# Design review of a minibinder against a Bacteroidota four helix bundle protein

A glutamate lying beside a strip of alanines and leucines was the most distinctive residue of the site on this target, a four helix bundle protein from Bacteroidota. All structures and binding outcomes described here were computed, not measured.

Target sequence: MHNFRQLQIWKEGMAIAKATYLLINILPSKEKFGLISQISRCAVSVPSNVAEGSSRSSNKEFGHFLSIALGSLFELETQLLLSADLGFLTSEHIESLLTEIIQLQKKISTFKKTLI

Starting binder sequence: HRTLLEILRRRRPTLPPAARRFLDRVVAEAERRAGGREPTYEDVMEGVDVRVPEVRTREDRPAAIAVILLILRANREVLNQ

Structure prediction before any mutation:
């Protein structure tokens, strides 16, 4: 059993989710139909799956949930880039957040390898 | 080794003024919670949670985002020392 609140990947996932939640509140509601919902889902999914995986008894199960969290980070990256391409956000809005998302993608990938 | 607060202080000047003010309020809350001991990442993020509701309805949301991400980066620096 892991104390998921002490996992650095969970802490970073929570911080990214908070920042993402504040970011989407900048967007005009009429122009962010669909994307707001998808971005929110992906952002929350990251720390949720880290926590879920940490509750499992085996490293294989933990690794499976970490793969889901990692997939959500790739979706989140894509959706933020799409939001900028569509003009809903500027590059300046998302640059720092994207950097941290990518760093967490790398950290989760490395952490998964320690479970094999 | 630098503490989390020492790193935040060093990087504070890189923030816009609104973000600096938000960071200062977050740090003050973290220090209050720590009660004299060195504030942890958890203390600082609880300070964020206390202060975020104050900015959700204002154009200062980018400032809160910048501070959250700075805290994340600063904590990563602590762990990599």
């Amino acid at each position: 059993m892991h104390n998921f609140r002490q996992l650095q990947i969970w802490k970073e996932g929570m911080a990214i989710a908070k920042a993402t939640y504040l970011l989407i509140n900048i967007l005009p509601s009429k122009e962010k139909f669909g994307l707001i919902s998808q971005i929110s889902r992906c952002a929350v999914s990251v720390p949720s799956n880290v926590a879920e995986g940490s509750s499992r008894s085996s490293n294989k199960e933990f690794g499976h949930f970490l793969s889901i969290a990692l997939g959500s980070l790739f979706e989140l990256e894509t959706q933020l880039l799409l939001s900028a391409d569509l003009g809903f956000l500027t590059s300046e809005h998302i640059e720092s957040l994207l950097t941290e998302i990518i760093q967490l993608q790398k950290k989760i990938s490395t952490f998964k390898k320690t479970l094999i | 080794h630098r503490t989390l607060l020492e790193i935040l202080r060093r990087r504070r000047p890189t923030l816009p003024p609104a973000a600096r003010r938000f960071l200062d309020r977050v740090v003050a809350e973290a220090e209050r919670r720590a009660g004299g001991r060195e504030p942890t990442y958890e203390d600082v993020m609880e300070g964020v949670d206390v202060r975020v509701p104050e900015v959700r309805t204002r154009e200062d949301r980018p400032a809160a985002i910048a501070v959250i991400l700075l805290i994340l980066r600063a904590n990563r620096e602590v762990l990599n020392q």

That glutamate, target E100, met binder L69, L72, R73 and R76, all on the binder's fourth helix. From the same helix, I65 and I68 covered target A15, A19, L22 and L23, while the third helix paired its E42 and D49 with target K11 and K18. Each trial was made on the best design so far, called the incumbent, and compared with it.

Trial 1. I68V: predicted to be a much worse binder. In the binder's fourth helix, I68 had rested against target A15 and A19, and with valine the complex could not be modelled reliably. Alanines project very little from a helix, so the shorter side chain may have been unable to reach them. The starting design remained the incumbent.

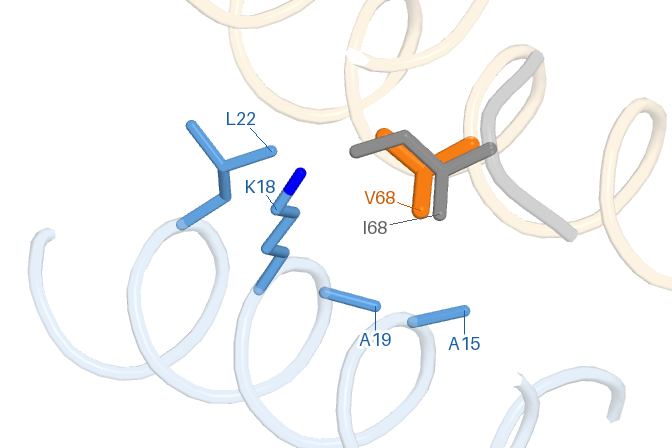
I68V beside target A15, K18, A19 and L22, with the old side chain gray, the new one orange and target residues blue. Throughout, dashed lines are the polar contacts of just the one model drawn; the text counts only contacts that most of the models share.

Trial 2. For the binder carrying V52P, predicted association with the target was disfavored relative to the incumbent. V52, in the third helix, had only grazed target L22, yet the variant had no dependable placement. Proline lacks the backbone hydrogen that helps hold a helix together, so local distortion may have mattered more than that light contact. The edit was dropped.

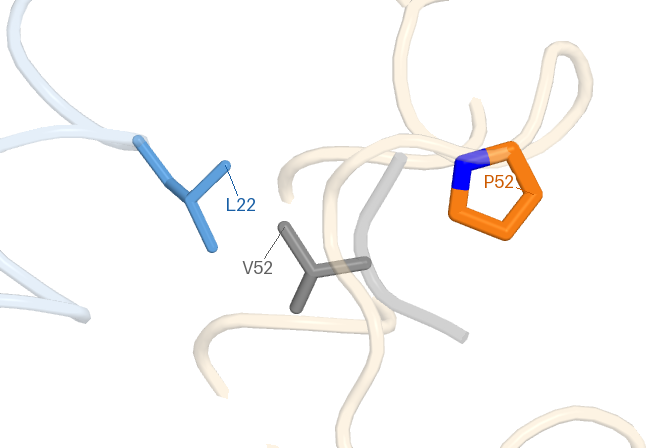
V52P near target L22, with the variant laid onto the earlier pose.

Trial 3. The E42D and L72R substitutions together greatly reduced predicted affinity. Binder E42 had formed a salt bridge with target K11, and L72 had lain against target E12 and E100; afterwards no convincing bound arrangement emerged. Aspartate may have fallen short of the lysine, or arginine may have crowded the interface despite its complementary charge. The effects could not be separated, and neither edit was kept.

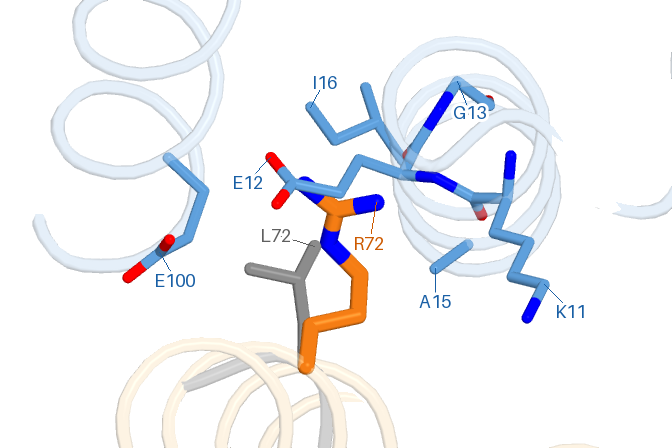
L72R superimposed on the earlier pose, near target E12, A15, I16 and E100.

Trial 4. Once R56K was made, the binder was expected to grip the target about as tightly as the incumbent did. Neither side chain made lasting contact with the target from this loop position, and the exchange preserved the positive charge, which probably explained the indifference. R56 stayed.

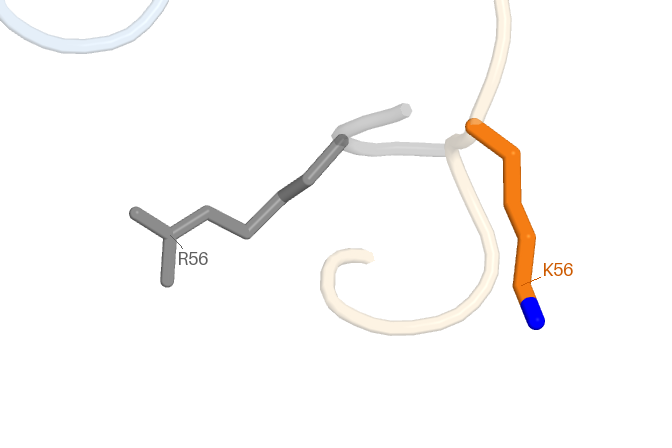
R56K with the old binder laid onto the new pose and no target residue close enough to draw.

Trial 5. I68M was predicted to disfavor complex formation strongly. The fit of binder I68 over target A15 and A19 gave way to an uncertain placement of the whole binder. Methionine is nonpolar and has ample reach, so this result, taken with valine's, suggested that the position needed isoleucine's shape as well as its length. The incumbent stood.

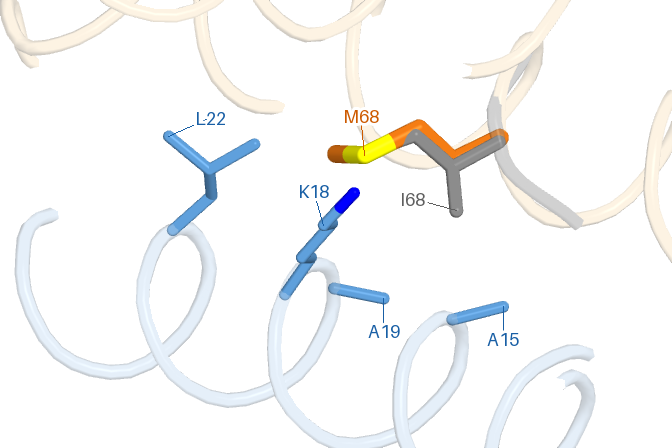
I68M laid onto the earlier pose, with target A15, K18, A19 and L22.

Trial 6. L79E was favorable for predicted binding. Near the end of the fourth helix, glutamate retained leucine's contact with target Q8 and added a salt bridge to target K107, although it also approached the like charge of target E12. Binder L72 and R76 gained packing against target I16 and E12, respectively. A charged residue plausibly suited this polar end of the site better than leucine, and the variant became the incumbent.

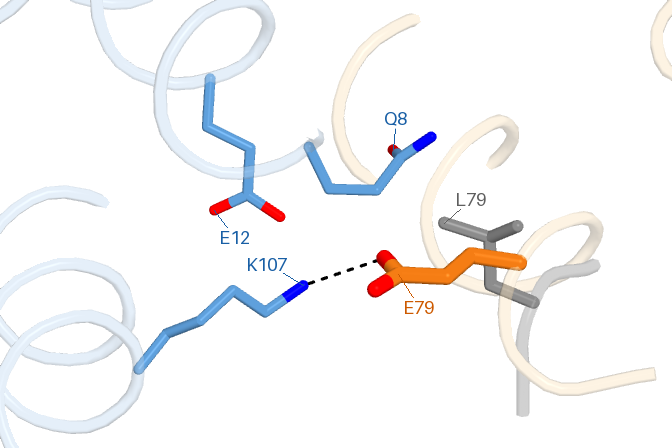
L79E with target Q8, E12 and K107.

Trial 7. P62L: predicted to be a much better binder. P62, early in the fourth helix, had made no sustained contact, whereas leucine reached target I26 and H93. The gain probably came from extending the nonpolar interface over unused surface, though removing a proline might also have steadied the helix. The edit was carried forward alongside L79E.

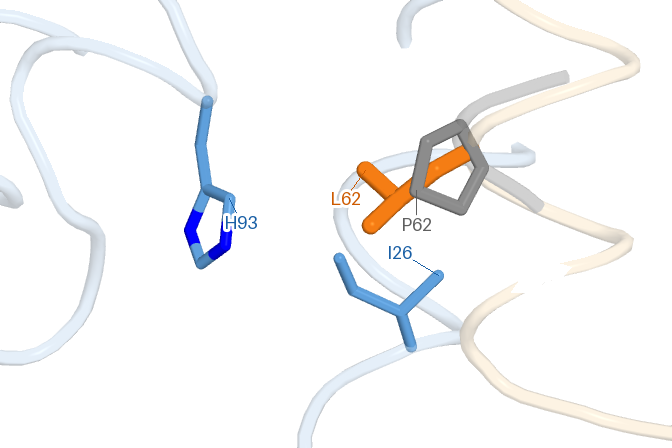
P62L with target I26 and H93.

Trial 8. With D49A, modelled association was strongly disfavored relative to the incumbent. The third helix lost its salt bridge to target K18, and alanine merely brushed target L22. The binder shifted: its Y41 and E42 left target K11, Y41 moved onto target A15, and its M45 met target A19. The charge pair had apparently helped keep this helix in register. D49 was retained.

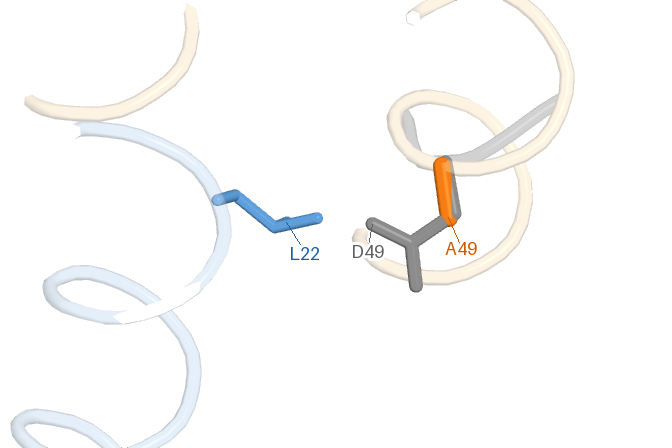
D49A near target L22, with the old binder laid onto the new pose.

Trial 9. The D49S substitution sharply reduced computed affinity. Where aspartate had paired with target K18, serine left the binder without a well-defined position. Serine can form hydrogen bonds but is short and uncharged; together with alanine, it suggested that a carboxylate within reach of the lysine was what mattered. The edit was discarded.

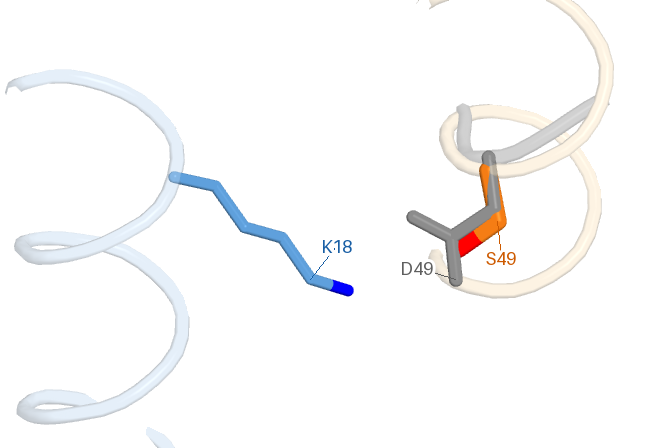
D49S superimposed on the earlier pose, beside target K18.

Trial 10. Once L69P was made, the binder's predicted grip was about as tight as the incumbent's. L69 had touched target A19, S96, L97 and E100, and proline kept only S96 and L97. Binder Y41 also lost a hydrogen bond to the backbone of target K11, while M45 and I65 came off target K18 and A19. The contacts did not explain why a proline within the fourth helix was tolerated. L69 stayed.

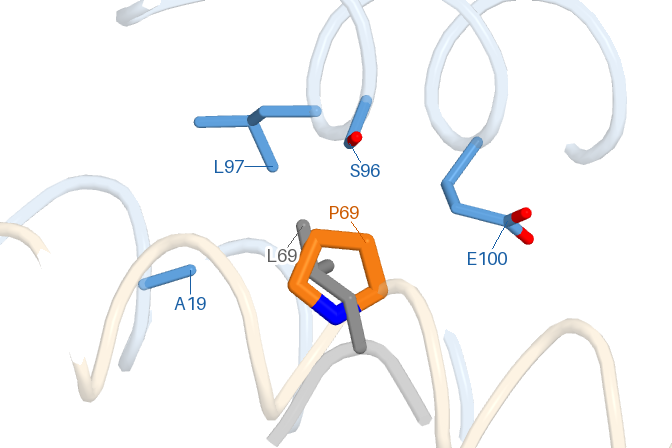
L69P with target A19, S96, L97 and E100.

Trial 11. L72K was predicted to disfavor complex formation. Lysine preserved leucine's packing against target E12, A15 and E100, reached target I16, and formed salt bridges with the glutamates. Binder R76, however, lost its own bridge to target E12. The new charge may have competed with that arginine while paying a price for shedding water. The incumbent was unchanged.

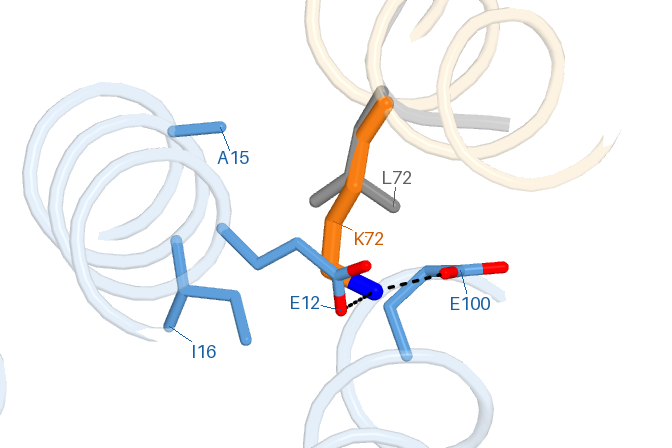
L72K with target E12, A15, I16 and E100.

Trial 12. M45L was highly unfavorable for modelled binding. Methionine in the third helix had lain along target K18, but leucine contacted target K11 instead. Binder Y41 traded its hydrogen bond to the K11 backbone for contacts with target Q8 and E12, and binder I68 and R73 lost packing against target K18 and E100. The branched side chain seemingly could not reproduce methionine's flexible fit, and it was not adopted.

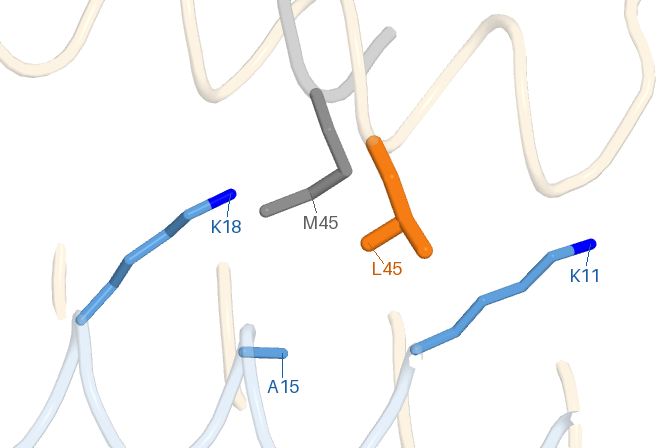
M45L with target K11, A15 and K18.

Trial 13. L72H: expected to be a much worse binder. Histidine stayed against target E12 and E100 and hydrogen-bonded to the latter, but lacked leucine's contact with target A15. Also lost were binder R76's salt bridge to target E12, L69's packing against target E100 and Y41's hydrogen bond to target K11. A rigid polar ring appeared to disturb more than it contributed, so L72 remained.

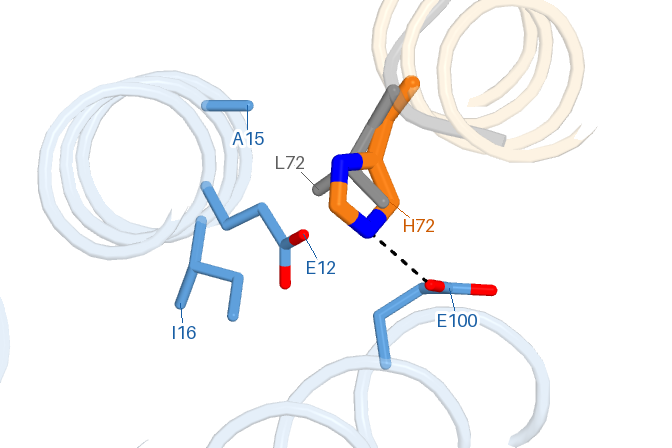
L72H with target E12, A15, I16 and E100.

Trial 14. For the binder carrying E54D and R61I, predicted association was favored over the incumbent. Position 54, in the third helix, had no persistent target contact before or after. In the fourth helix, R61 had leaned on target N25 and I26, whereas isoleucine settled against target L22 and I26; binder R76 meanwhile lost contact with target Q103. A better nonpolar match at position 61 was a plausible cause, but neither edit was tested alone. Both entered the incumbent.

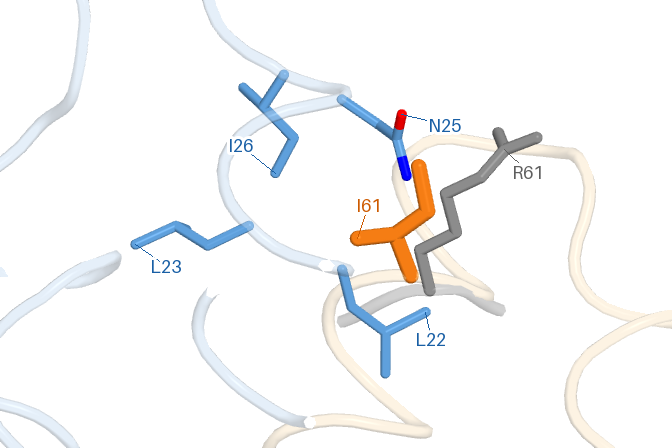
R61I with target L22, L23, N25 and I26.

Trial 15. The R76S substitution reduced predicted affinity. Arginine had formed salt bridges with target E12 and E100, while serine only skimmed target K107. Binder R73 and E79 also lost packing against target E100 and Q8. The bridges had evidently been worth more than any repulsion between the arginine and nearby K107, and R76 was kept.

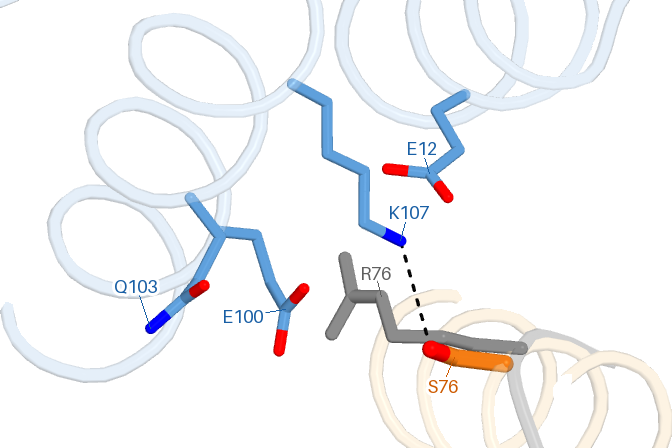
R76S with target E12, E100, Q103 and K107.

Trial 16. Once M45A and L62A were made, the binder was expected to hold the target more loosely than the incumbent did. A45 scarcely reached target K18, against which methionine had rested, and A62 gave up target I26 and H93. Binder R58 also lost its hydrogen bond to H93. Both truncations removed packing, so the cost could not be assigned to either. Neither was carried forward.

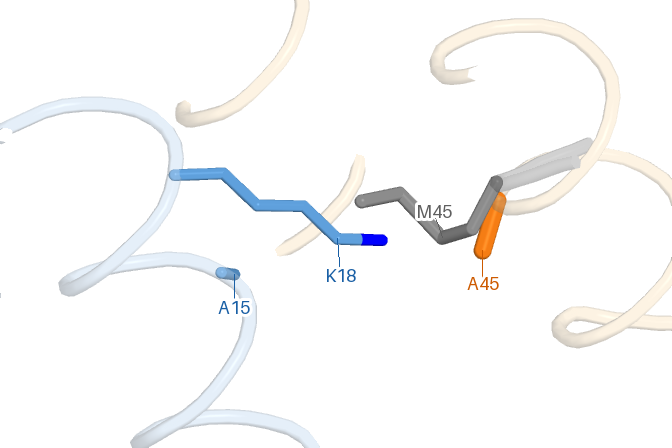
M45A with target A15 and K18.

Trial 17. L69R was computed to disfavor complex formation strongly. Arginine maintained contact with target S96 and E100 and gained a salt bridge to E100, but gave up target L97. Binder R73 lost its packing against E100, while binder M45 picked up target A15. Since the tolerated proline had kept L97, nonpolar contact there may have mattered more than another charge pair. The incumbent stood.

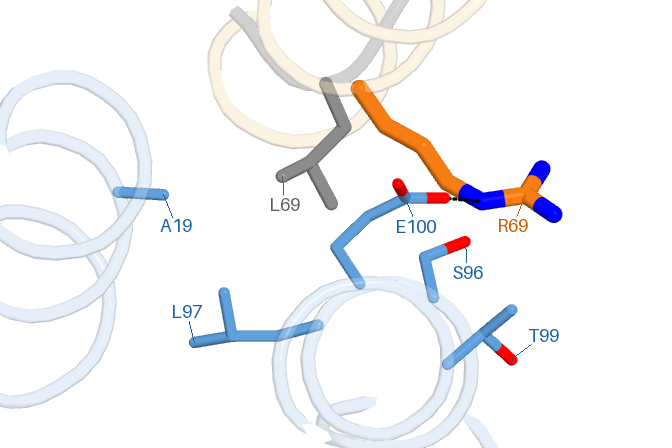
L69R with target A19, S96, L97, T99 and E100.

Trial 18. I68L with R73Y was highly unfavorable for predicted binding. Leucine retained isoleucine's contacts with target K18 and A19 but not A15, and tyrosine replaced arginine's packing and salt bridge at target E100 with a glancing touch. Binder I65 and L69 came away from target A19 and E100, although M45 gained target A15. Either edit could have been responsible, and both were dropped.

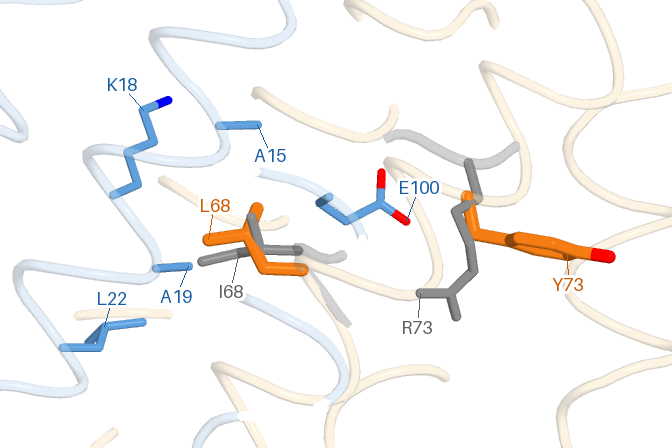
I68L and R73Y with target A15, K18, A19, L22 and E100.

Trial 19. L72H, repeated on the newer incumbent: again predicted to be a much worse binder. This time histidine kept leucine's contacts with target E12, A15 and E100 while hydrogen-bonding to E100, so losing A15 could not explain both results. Binder R58 came off target I26, and R76 again lost its salt bridge to target E12. That loss, shared with L72K, suggested that leucine helped R76 stay in place. The edit was rejected.

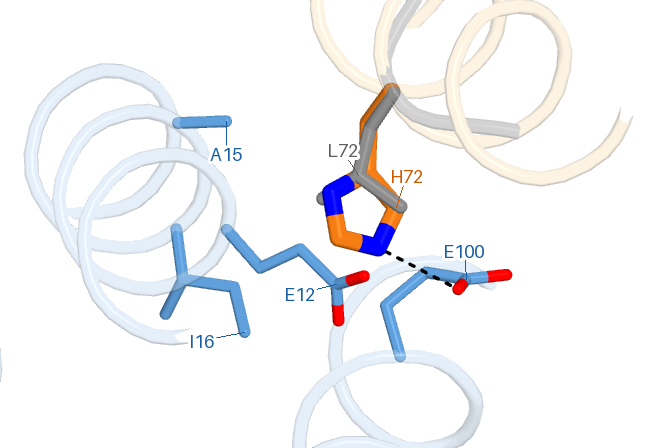
L72H beside target E12, A15, I16 and E100.

The best design overall was the incumbent from trial 14, carrying E54D, R61I, P62L and L79E. It was predicted to bind far better than the starting design, and its interface was modelled with confidence.

Final binder sequence: HRTLLEILRRRRPTLPPAARRFLDRVVAEAERRAGGREPTYEDVMEGVDVRVPDVRTREDILAAIAVILLILRANREVENQ

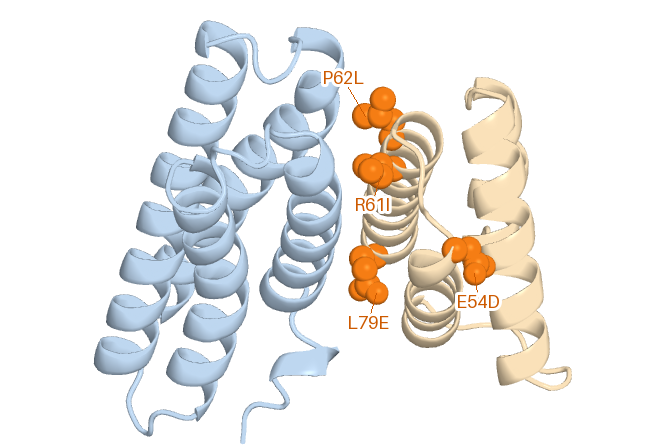
The whole final complex, with the target pale blue, the binder pale orange and side chains that differ from the start as orange spheres.

The predictions favored a binder with a nonpolar face along its fourth helix: I61 and L62 over target L22, I26 and H93, I65 and I68 over the patch around target A19, L69 against target L97, and L72 between target E12 and E100. Leucine at position 62 brought the one large predicted gain. Position 68 preferred isoleucine to valine or methionine, while position 69 tolerated proline but not arginine.

Around that face, the predictions favored complementary charges: binder D49 opposite target K18, R76 across target E12 and E100, and glutamate at position 79 near target Q8, although its salt bridge to target K107 was not seen in the final model. Binder E42 and R73 also held salt bridges but were never edited alone. On the third helix, methionine at position 45 suited the flank of target K18. The changes to avoid, by these predictions, were removing the charge at binder position 49 or 76, placing leucine at 45 or proline at 52, and replacing L69 or L72 with basic or polar side chains, even where these made new bonds to target E100.